Side-chain recognition between a minibinder and a bacterial YCII-related protein

The target was a bacterial YCII-related domain-containing protein, or possibly one domain of it: MRYVLFYESADDVMPLAMQHFPAHQAHWQPFAEAGTLLGIGTFGDPQTEGSMAIFRTREAAEEFARADPFVLNGVVKNWVVRAWDDAMST

The starting design was an 86-residue minibinder: NVYEPPLRFDFEYKTNGKKIPIEFYLEFDEDDYLVNIKYTIDGKEYELDFDYLFKTIKKRIKKKKLEELFKDLNEESLKELWKLLW

The site comprised a helical stretch of the target from Met14 to Ala32, a neighbouring strand and loop from Ile40 to Pro46, and nearby residues including Asp12, Ser51 and Phe70. The binder laid its strands over target Pro15, Met18 and Pro22, its first helix beside target Trp28, and its third helix and C-terminus between the helical stretch and the strand and loop.

All structures and outcomes here were computed, and binding was never measured. Each variant was compared with the parent, meaning the best design up to that point, and every edit was made in the binder.

1. The edit p.Tyr39Phe removed the hydroxyl from a tyrosine that lay against target Met18 and hydrogen-bonded to its backbone. The variant ranked worse than the parent. It could not be placed reliably on the target, so its contacts were unknown, but the loss of that hydrogen bond was the likely cause.

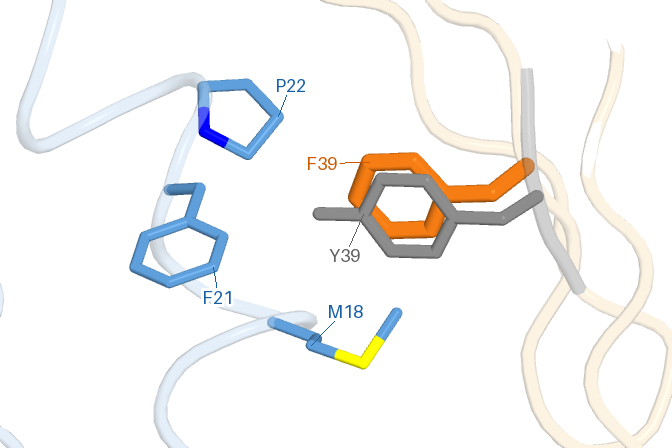
The p.Tyr39Phe edit beside target Met18, Phe21 and Pro22, with the old side chain in gray, the new one in orange and target residues in blue. Each close-up shows one of several predicted models, with close polar atoms joined by dashes; only those that persist from model to model count as bonds in the text.

2. In p.Tyr39Met + p.Tyr46Ser + p.Leu85Ile, the same tyrosine was replaced along with binder Tyr46, which covered target Gln19 and Pro22, and binder Leu85, which touched target Phe21 and bonded through its backbone to target Gln25. This combination ranked far worse. No dependable complex emerged. Removing both rings plausibly uncovered the target helix, although the edits' effects could not be separated.

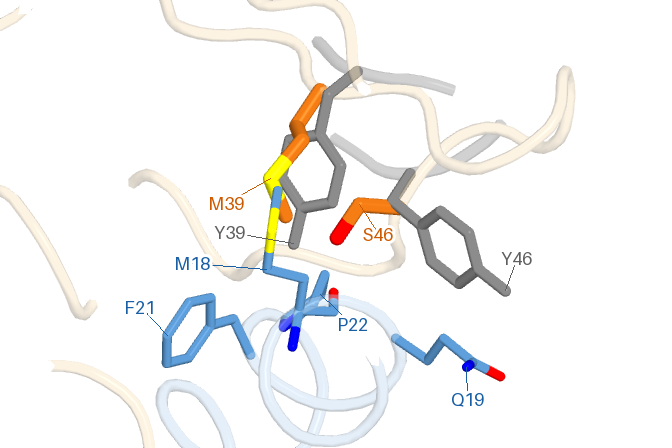
The p.Tyr46Ser and p.Tyr39Met edits, overlaid on the parent's pose, with target Met18, Gln19, Phe21 and Pro22.

3. The variant p.Thr56Asn + p.Leu85Lys + p.Trp86Leu altered the first helix and the C-terminus. Binder Thr56 had touched target Trp28 and hydrogen-bonded to Gln29, binder Leu85 had met target Phe21, and binder Trp86 had nestled among target Tyr7, Ile40, Gly41, Thr42, Ser51 and Phe70. The ranking was worse, and the binding mode became uncertain. A smaller terminal side chain or a charge beside the target's phenyl ring could have contributed.

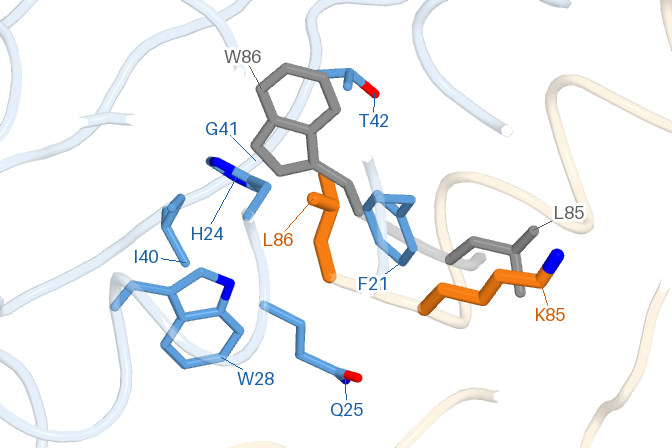
The p.Trp86Leu and p.Leu85Lys edits near target Phe21, His24, Gln25, Trp28 and Ile40 to Thr42.

4. On its own, p.Tyr46Gln exchanged the ring over target Gln19 and Pro22 for a flexible amide. It ranked worse and gave no trustworthy placement. Aromatic faces pack well against proline, and glutamine probably offered a poorer surface.

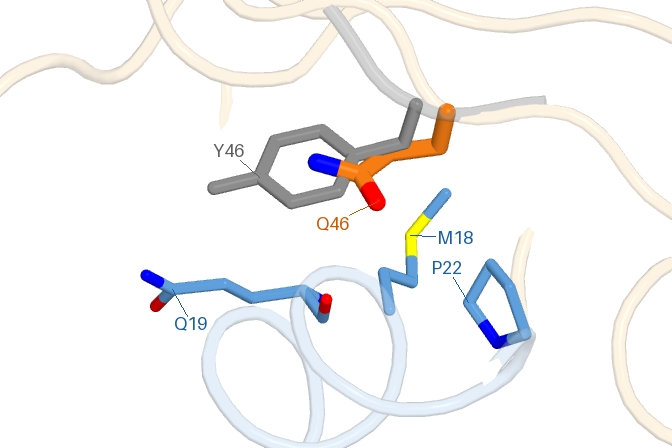
The p.Tyr46Gln edit with target Met18, Gln19 and Pro22.

5. With p.Tyr39Met, both the ring and the hydroxyl that had engaged target Met18 were removed. The variant ranked far worse, and its position on the target was unresolved. Since phenylalanine had cost less, the ring probably mattered in addition to the hydrogen bond. This edit alone produced a setback of the kind seen in variant 2.

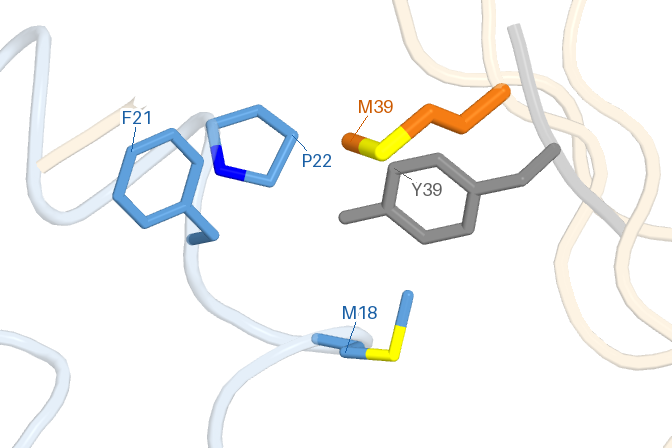
The p.Tyr39Met edit with target Met18, Phe21 and Pro22.

6. The edits p.Phe24Tyr + p.Tyr39Ile + p.Thr56His changed aromatic residues lying against target Met18, together with the threonine beside target Trp28 and Gln29. A far worse ranking followed, without a credible complex. Losing binder Tyr39 was a plausible explanation, and little could be inferred about the other edits.

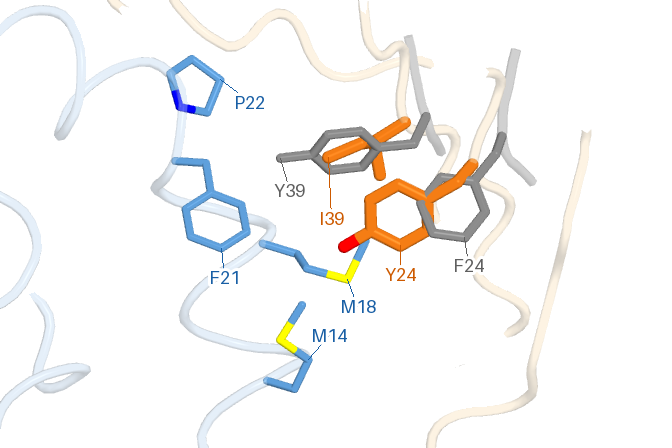
The p.Tyr39Ile and p.Phe24Tyr edits, overlaid on the parent's pose, with target Met14, Met18, Phe21 and Pro22.

7. The edit p.Phe24Leu put a smaller hydrophobic residue in place of a ring that touched target Met18. The ranking was essentially unchanged, and the parent was kept. The leucine made no persistent target contact, while binder Tyr13 gained a hydrogen bond to target Asp12. This ring thus appeared more dispensable than that of binder Tyr39, although both met the same methionine.

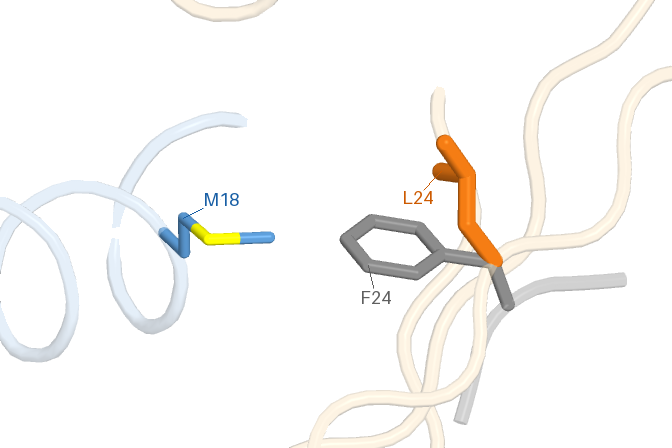
The p.Phe24Leu edit beside target Met18.

8. In p.Tyr46Gln + p.Lys79Arg + p.Trp82Gln, the edit over target Gln19 and Pro22 was joined by changes in the third helix. Binder Lys79 had formed a salt bridge with target Asp45, and binder Trp82 had rested on target Val13, Met14, Phe21 and Pro46. The variant ranked far worse and lacked a reliable placement. The drop exceeded that for p.Tyr46Gln alone, perhaps because an amide suited the tryptophan's nonpolar surroundings poorly.

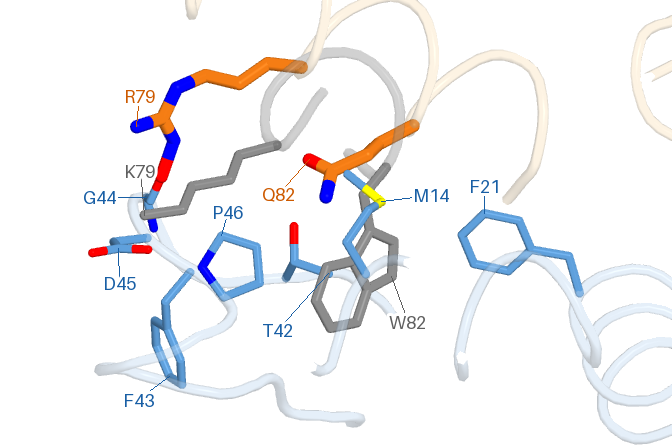
The p.Trp82Gln and p.Lys79Arg edits with target Met14, Phe21 and Thr42 to Pro46.

9. Small polar residues were introduced by p.Phe24Asp + p.Ile41Ser + p.Thr56Ser. The phenylalanine had touched target Met18, the isoleucine target Met18 and Gln19, and the threonine target Trp28 and Gln29. This set ranked far worse. Its contacts could not be established, but a carboxylate and a hydroxyl probably made poor neighbours for the methionine.

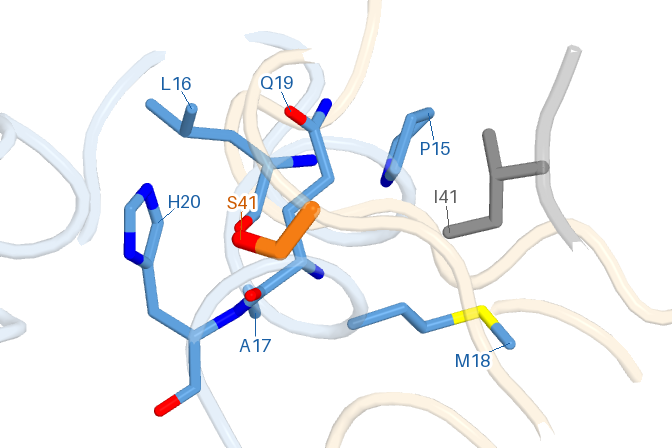
The p.Ile41Ser edit, overlaid on the parent's pose, along target Pro15 to His20.

10. The variant p.Ile41Tyr + p.Leu78Met + p.Leu85Asn replaced aliphatic residues that lay, respectively, against target Met18 and Gln19, against Met14, and against Phe21. It ranked far worse, with no well-defined binding mode. Crowding by the tyrosine and loss of nonpolar packing at the asparagine were both possible causes.

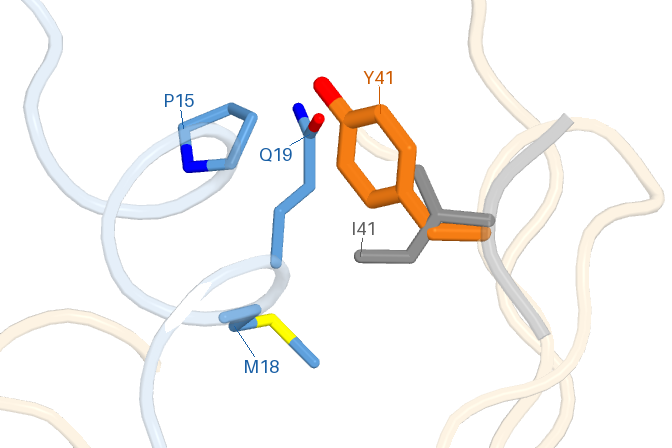
The p.Ile41Tyr edit, overlaid on the parent's pose, with target Pro15, Met18 and Gln19.

11. Together, p.Phe24Leu + p.Tyr46Glu + p.Trp86Ser withdrew rings from target Met18, from target Gln19 and Pro22, and from the pocket along target Ile40 to Thr42. The result ranked worse and could not be positioned with confidence. Because p.Phe24Leu alone had been neutral, suspicion fell on the other two edits.

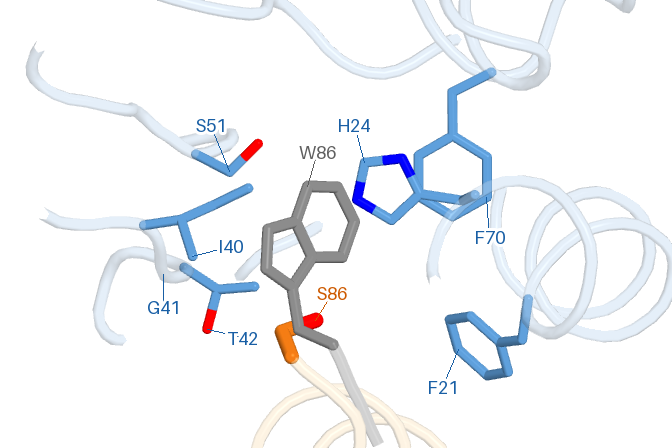
The p.Trp86Ser edit among target Phe21, His24, Ile40 to Thr42, Ser51 and Phe70.

12. The edit p.Thr56Val swapped a hydroxyl for a methyl group in the residue that touched target Trp28 and hydrogen-bonded to target Gln29. The variant ranked better and became the parent. The valine only grazed target Trp28 and Ala32. Elsewhere, binder Tyr13 gained a hydrogen bond to target Asp12, binder Trp82 reached target Ala17 and Phe70, and binder Trp86 lost touch with target Tyr7 and Phe70. The threonine's hydrogen bond was apparently unnecessary, and the gain may have reflected a resettling of the interface.

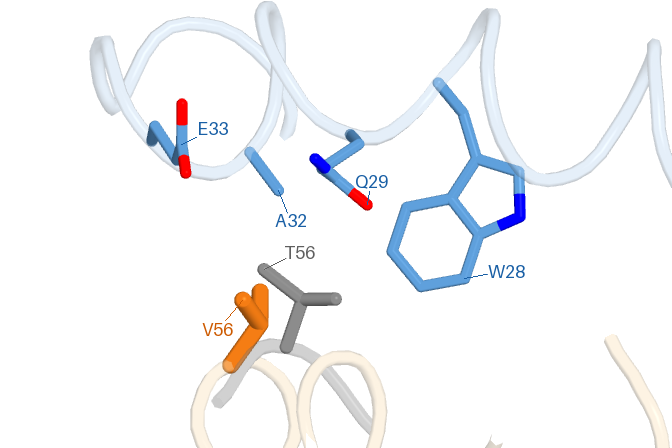
The p.Thr56Val edit with target Trp28, Gln29, Ala32 and Glu33.

13. With p.Trp82Tyr, a phenol replaced the indole that now contacted target Val13, Met14, Ala17, Phe21, Thr42, Pro46 and Phe70. Variant and parent ranked about level, and the edit was not retained. The tyrosine kept these contacts except for target Val13 and Phe70, and binder Trp86 picked up the latter. A smaller aromatic ring seemed sufficient here.

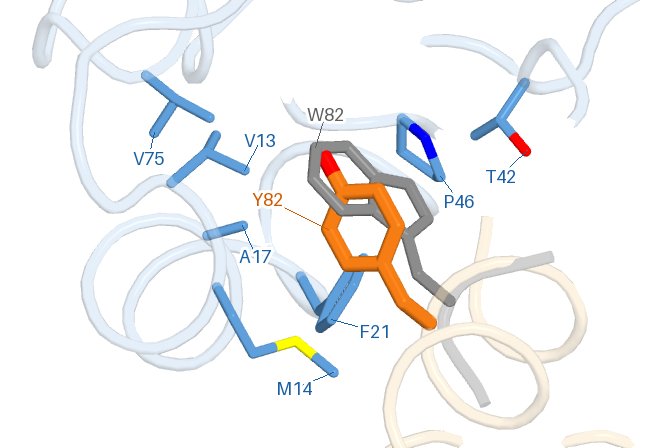
The p.Trp82Tyr edit among target Val13, Met14, Ala17, Phe21, Thr42 and Pro46.

14. The edit p.Tyr13Lys replaced a tyrosine that hydrogen-bonded to target Asp12 and lay over target Met14 and Pro15. The ranking hardly moved, so the parent stood. The lysine touched only target Asp12, but binder Phe11 reached target Pro15 and the backbone of binder Lys14 bonded to target Asp12. These neighbours may have compensated for the lost ring.

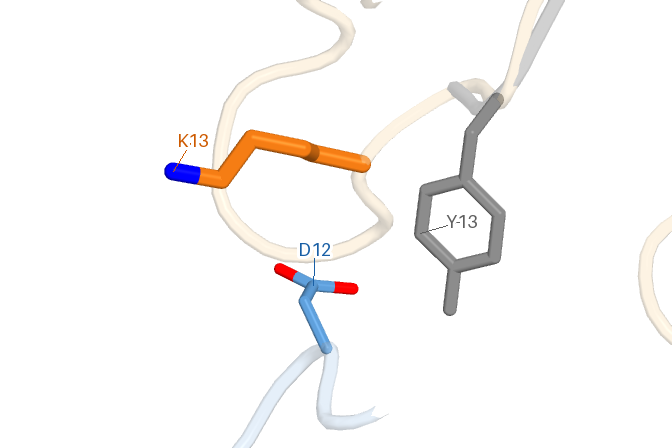
The p.Tyr13Lys edit beside target Asp12, with the parent overlaid on the variant's pose.

15. In p.Tyr39Phe + p.Tyr46Gln + p.Lys79Arg, the affected residues had supplied the hydrogen bond to target Met18, packing against target Gln19 and the salt bridge to target Asp45. The combination ranked far worse and yielded no dependable complex. Each tyrosine edit had been unfavorable alone, so their costs probably accumulated. The arginine's effect was never isolated.

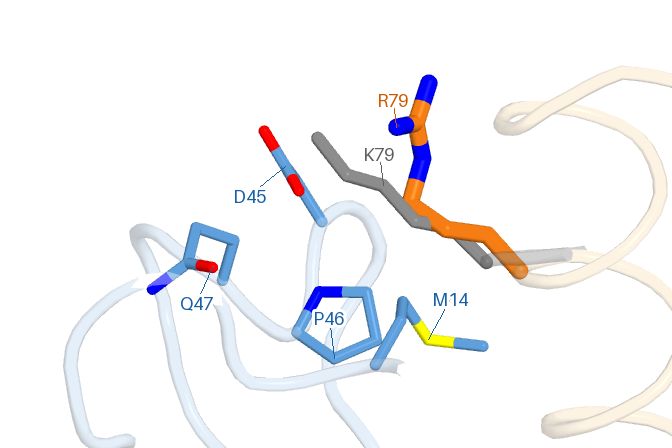
The p.Lys79Arg edit with target Met14, Asp45, Pro46 and Gln47.

16. The edits p.Tyr13Asn + p.Glu47Asp + p.Tyr52Ser lay around the rim of the site. Binder Tyr13 had engaged target Asp12, Met14 and Pro15, and binder Glu47 had brushed target Pro22. Binder Tyr52 had leaned on target Gln29 and hydrogen-bonded to target Glu33. This variant ranked worse. The asparagine held no lasting contact, and the aspartate and serine only skimmed the target. Binder Thr15 also lost its hydrogen bond to target Asp12, and new packing by binder Phe11 apparently did not offset these losses.

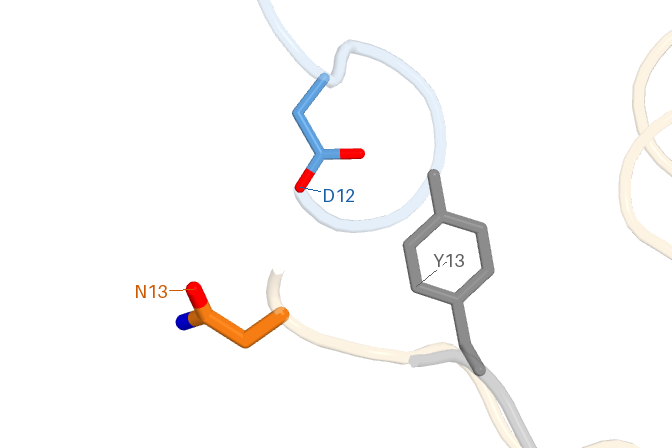
The p.Tyr13Asn edit beside target Asp12, with the parent overlaid on the variant's pose.

17. The variant p.Phe50Arg + p.Leu73Pro + p.Trp82Tyr changed a phenylalanine that scarcely reached target Gln25, a loop leucine with no regular target contact, and the tryptophan among target Met14, Phe21 and Pro46. It ranked far better, and all three edits were carried forward. The tyrosine contacted target Met14, Ala17, Met18, Phe21, Pro46 and Phe70, while the arginine and proline stayed as peripheral as their predecessors. Binder Asn16 and Tyr46 gained hydrogen bonds to target Asp12 and Gln19, respectively, but binder Tyr13 and Trp86 lost theirs. The contacts did not explain so large a gain, and p.Trp82Tyr alone had been neutral. A stiffer loop or a more polar binder surface might have contributed.

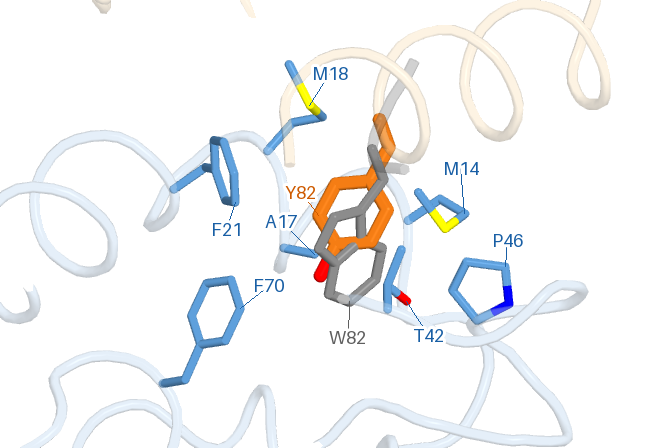
The p.Trp82Tyr edit among target Met14, Ala17, Met18, Phe21, Pro46 and Phe70.

18. The edit p.Trp86Phe shrank the terminal ring, which in the new parent touched target Phe21, His24, Trp28, Ile40 to Thr42, Ser51 and Phe70. It ranked worse. The phenylalanine still met target Phe21 and Ile40 to Thr42 but missed the rest, suggesting that the full indole was needed to span the pocket.

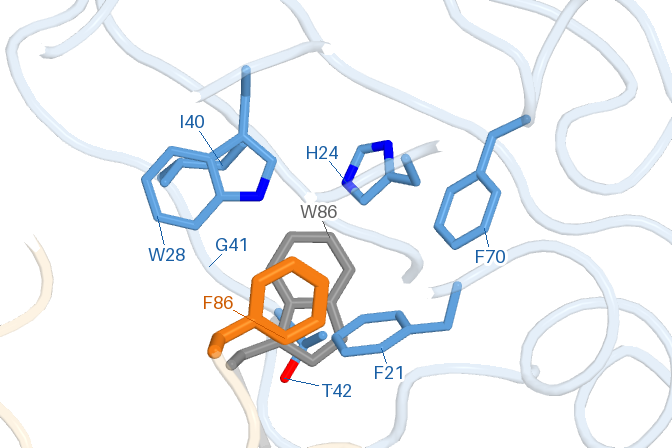
The p.Trp86Phe edit among target Phe21, His24, Trp28, Ile40 to Thr42 and Phe70.

19. In p.Ile37Leu + p.Leu48Ile + p.Trp86Ser, the same tryptophan was replaced along with an isoleucine that had no sustained target contact and a leucine on target Phe21 and Pro22. The ranking was worse than the parent's. Binder Ser86 touched only target Thr42, binder Ile48 kept only target Phe21, and binder Leu37 remained unengaged. The vacated pocket was a likely contributor, although this variant did not isolate it.

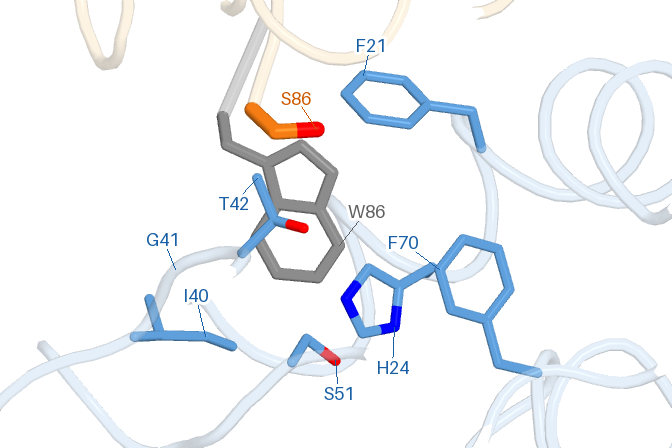
The p.Trp86Ser edit with target Phe21, His24, Ile40 to Thr42, Ser51 and Phe70.

The best design was variant 17, which differed from the start by p.Phe50Arg + p.Thr56Val + p.Leu73Pro + p.Trp82Tyr. It ranked far better than the starting design, and its interface was predicted with confidence.

Its sequence was: NVYEPPLRFDFEYKTNGKKIPIEFYLEFDEDDYLVNIKYTIDGKEYELDRDYLFKVIKKRIKKKKLEELFKDPNEESLKELYKLLW

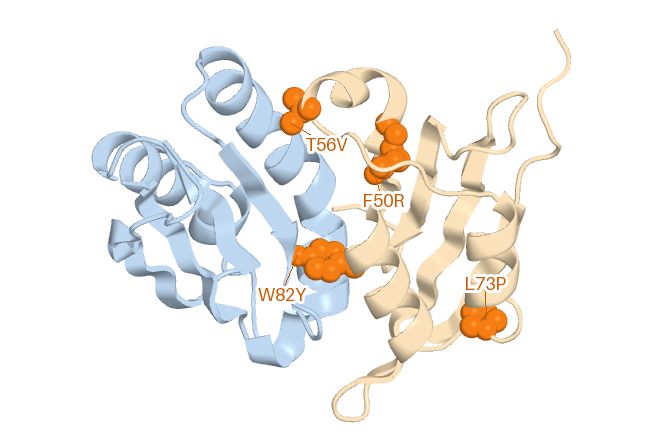
The final complex, with the target in pale blue, the binder in pale orange and the side chains that differ from the start as orange spheres.

The predictions favored a binder that surrounded target Met18 and Phe21 with nonpolar surface and filled the pocket beside target Ile40 to Thr42. The clearest preferences in the binder were tyrosine at 39, offering both a ring and a hydrogen bond to the target backbone, tyrosine at 46 beside target Gln19, and tryptophan at 86. Binder position 82 accepted tryptophan or tyrosine, position 56 did better with valine than threonine, and leucine at 24 and lysine at 13 were each tolerated. Binder Arg50 and Pro73 were supported only as a set with Tyr82.

The best design also kept aliphatic residues at binder positions 41, 48, 78 and 85 and the salt bridge from binder Lys79 to target Asp45, although these were edited only in combinations. The predictions disfavored replacing binder Tyr39 or Tyr46, shrinking binder Trp86 and, less certainly, putting small polar or charged side chains against the target's methionines and Phe21.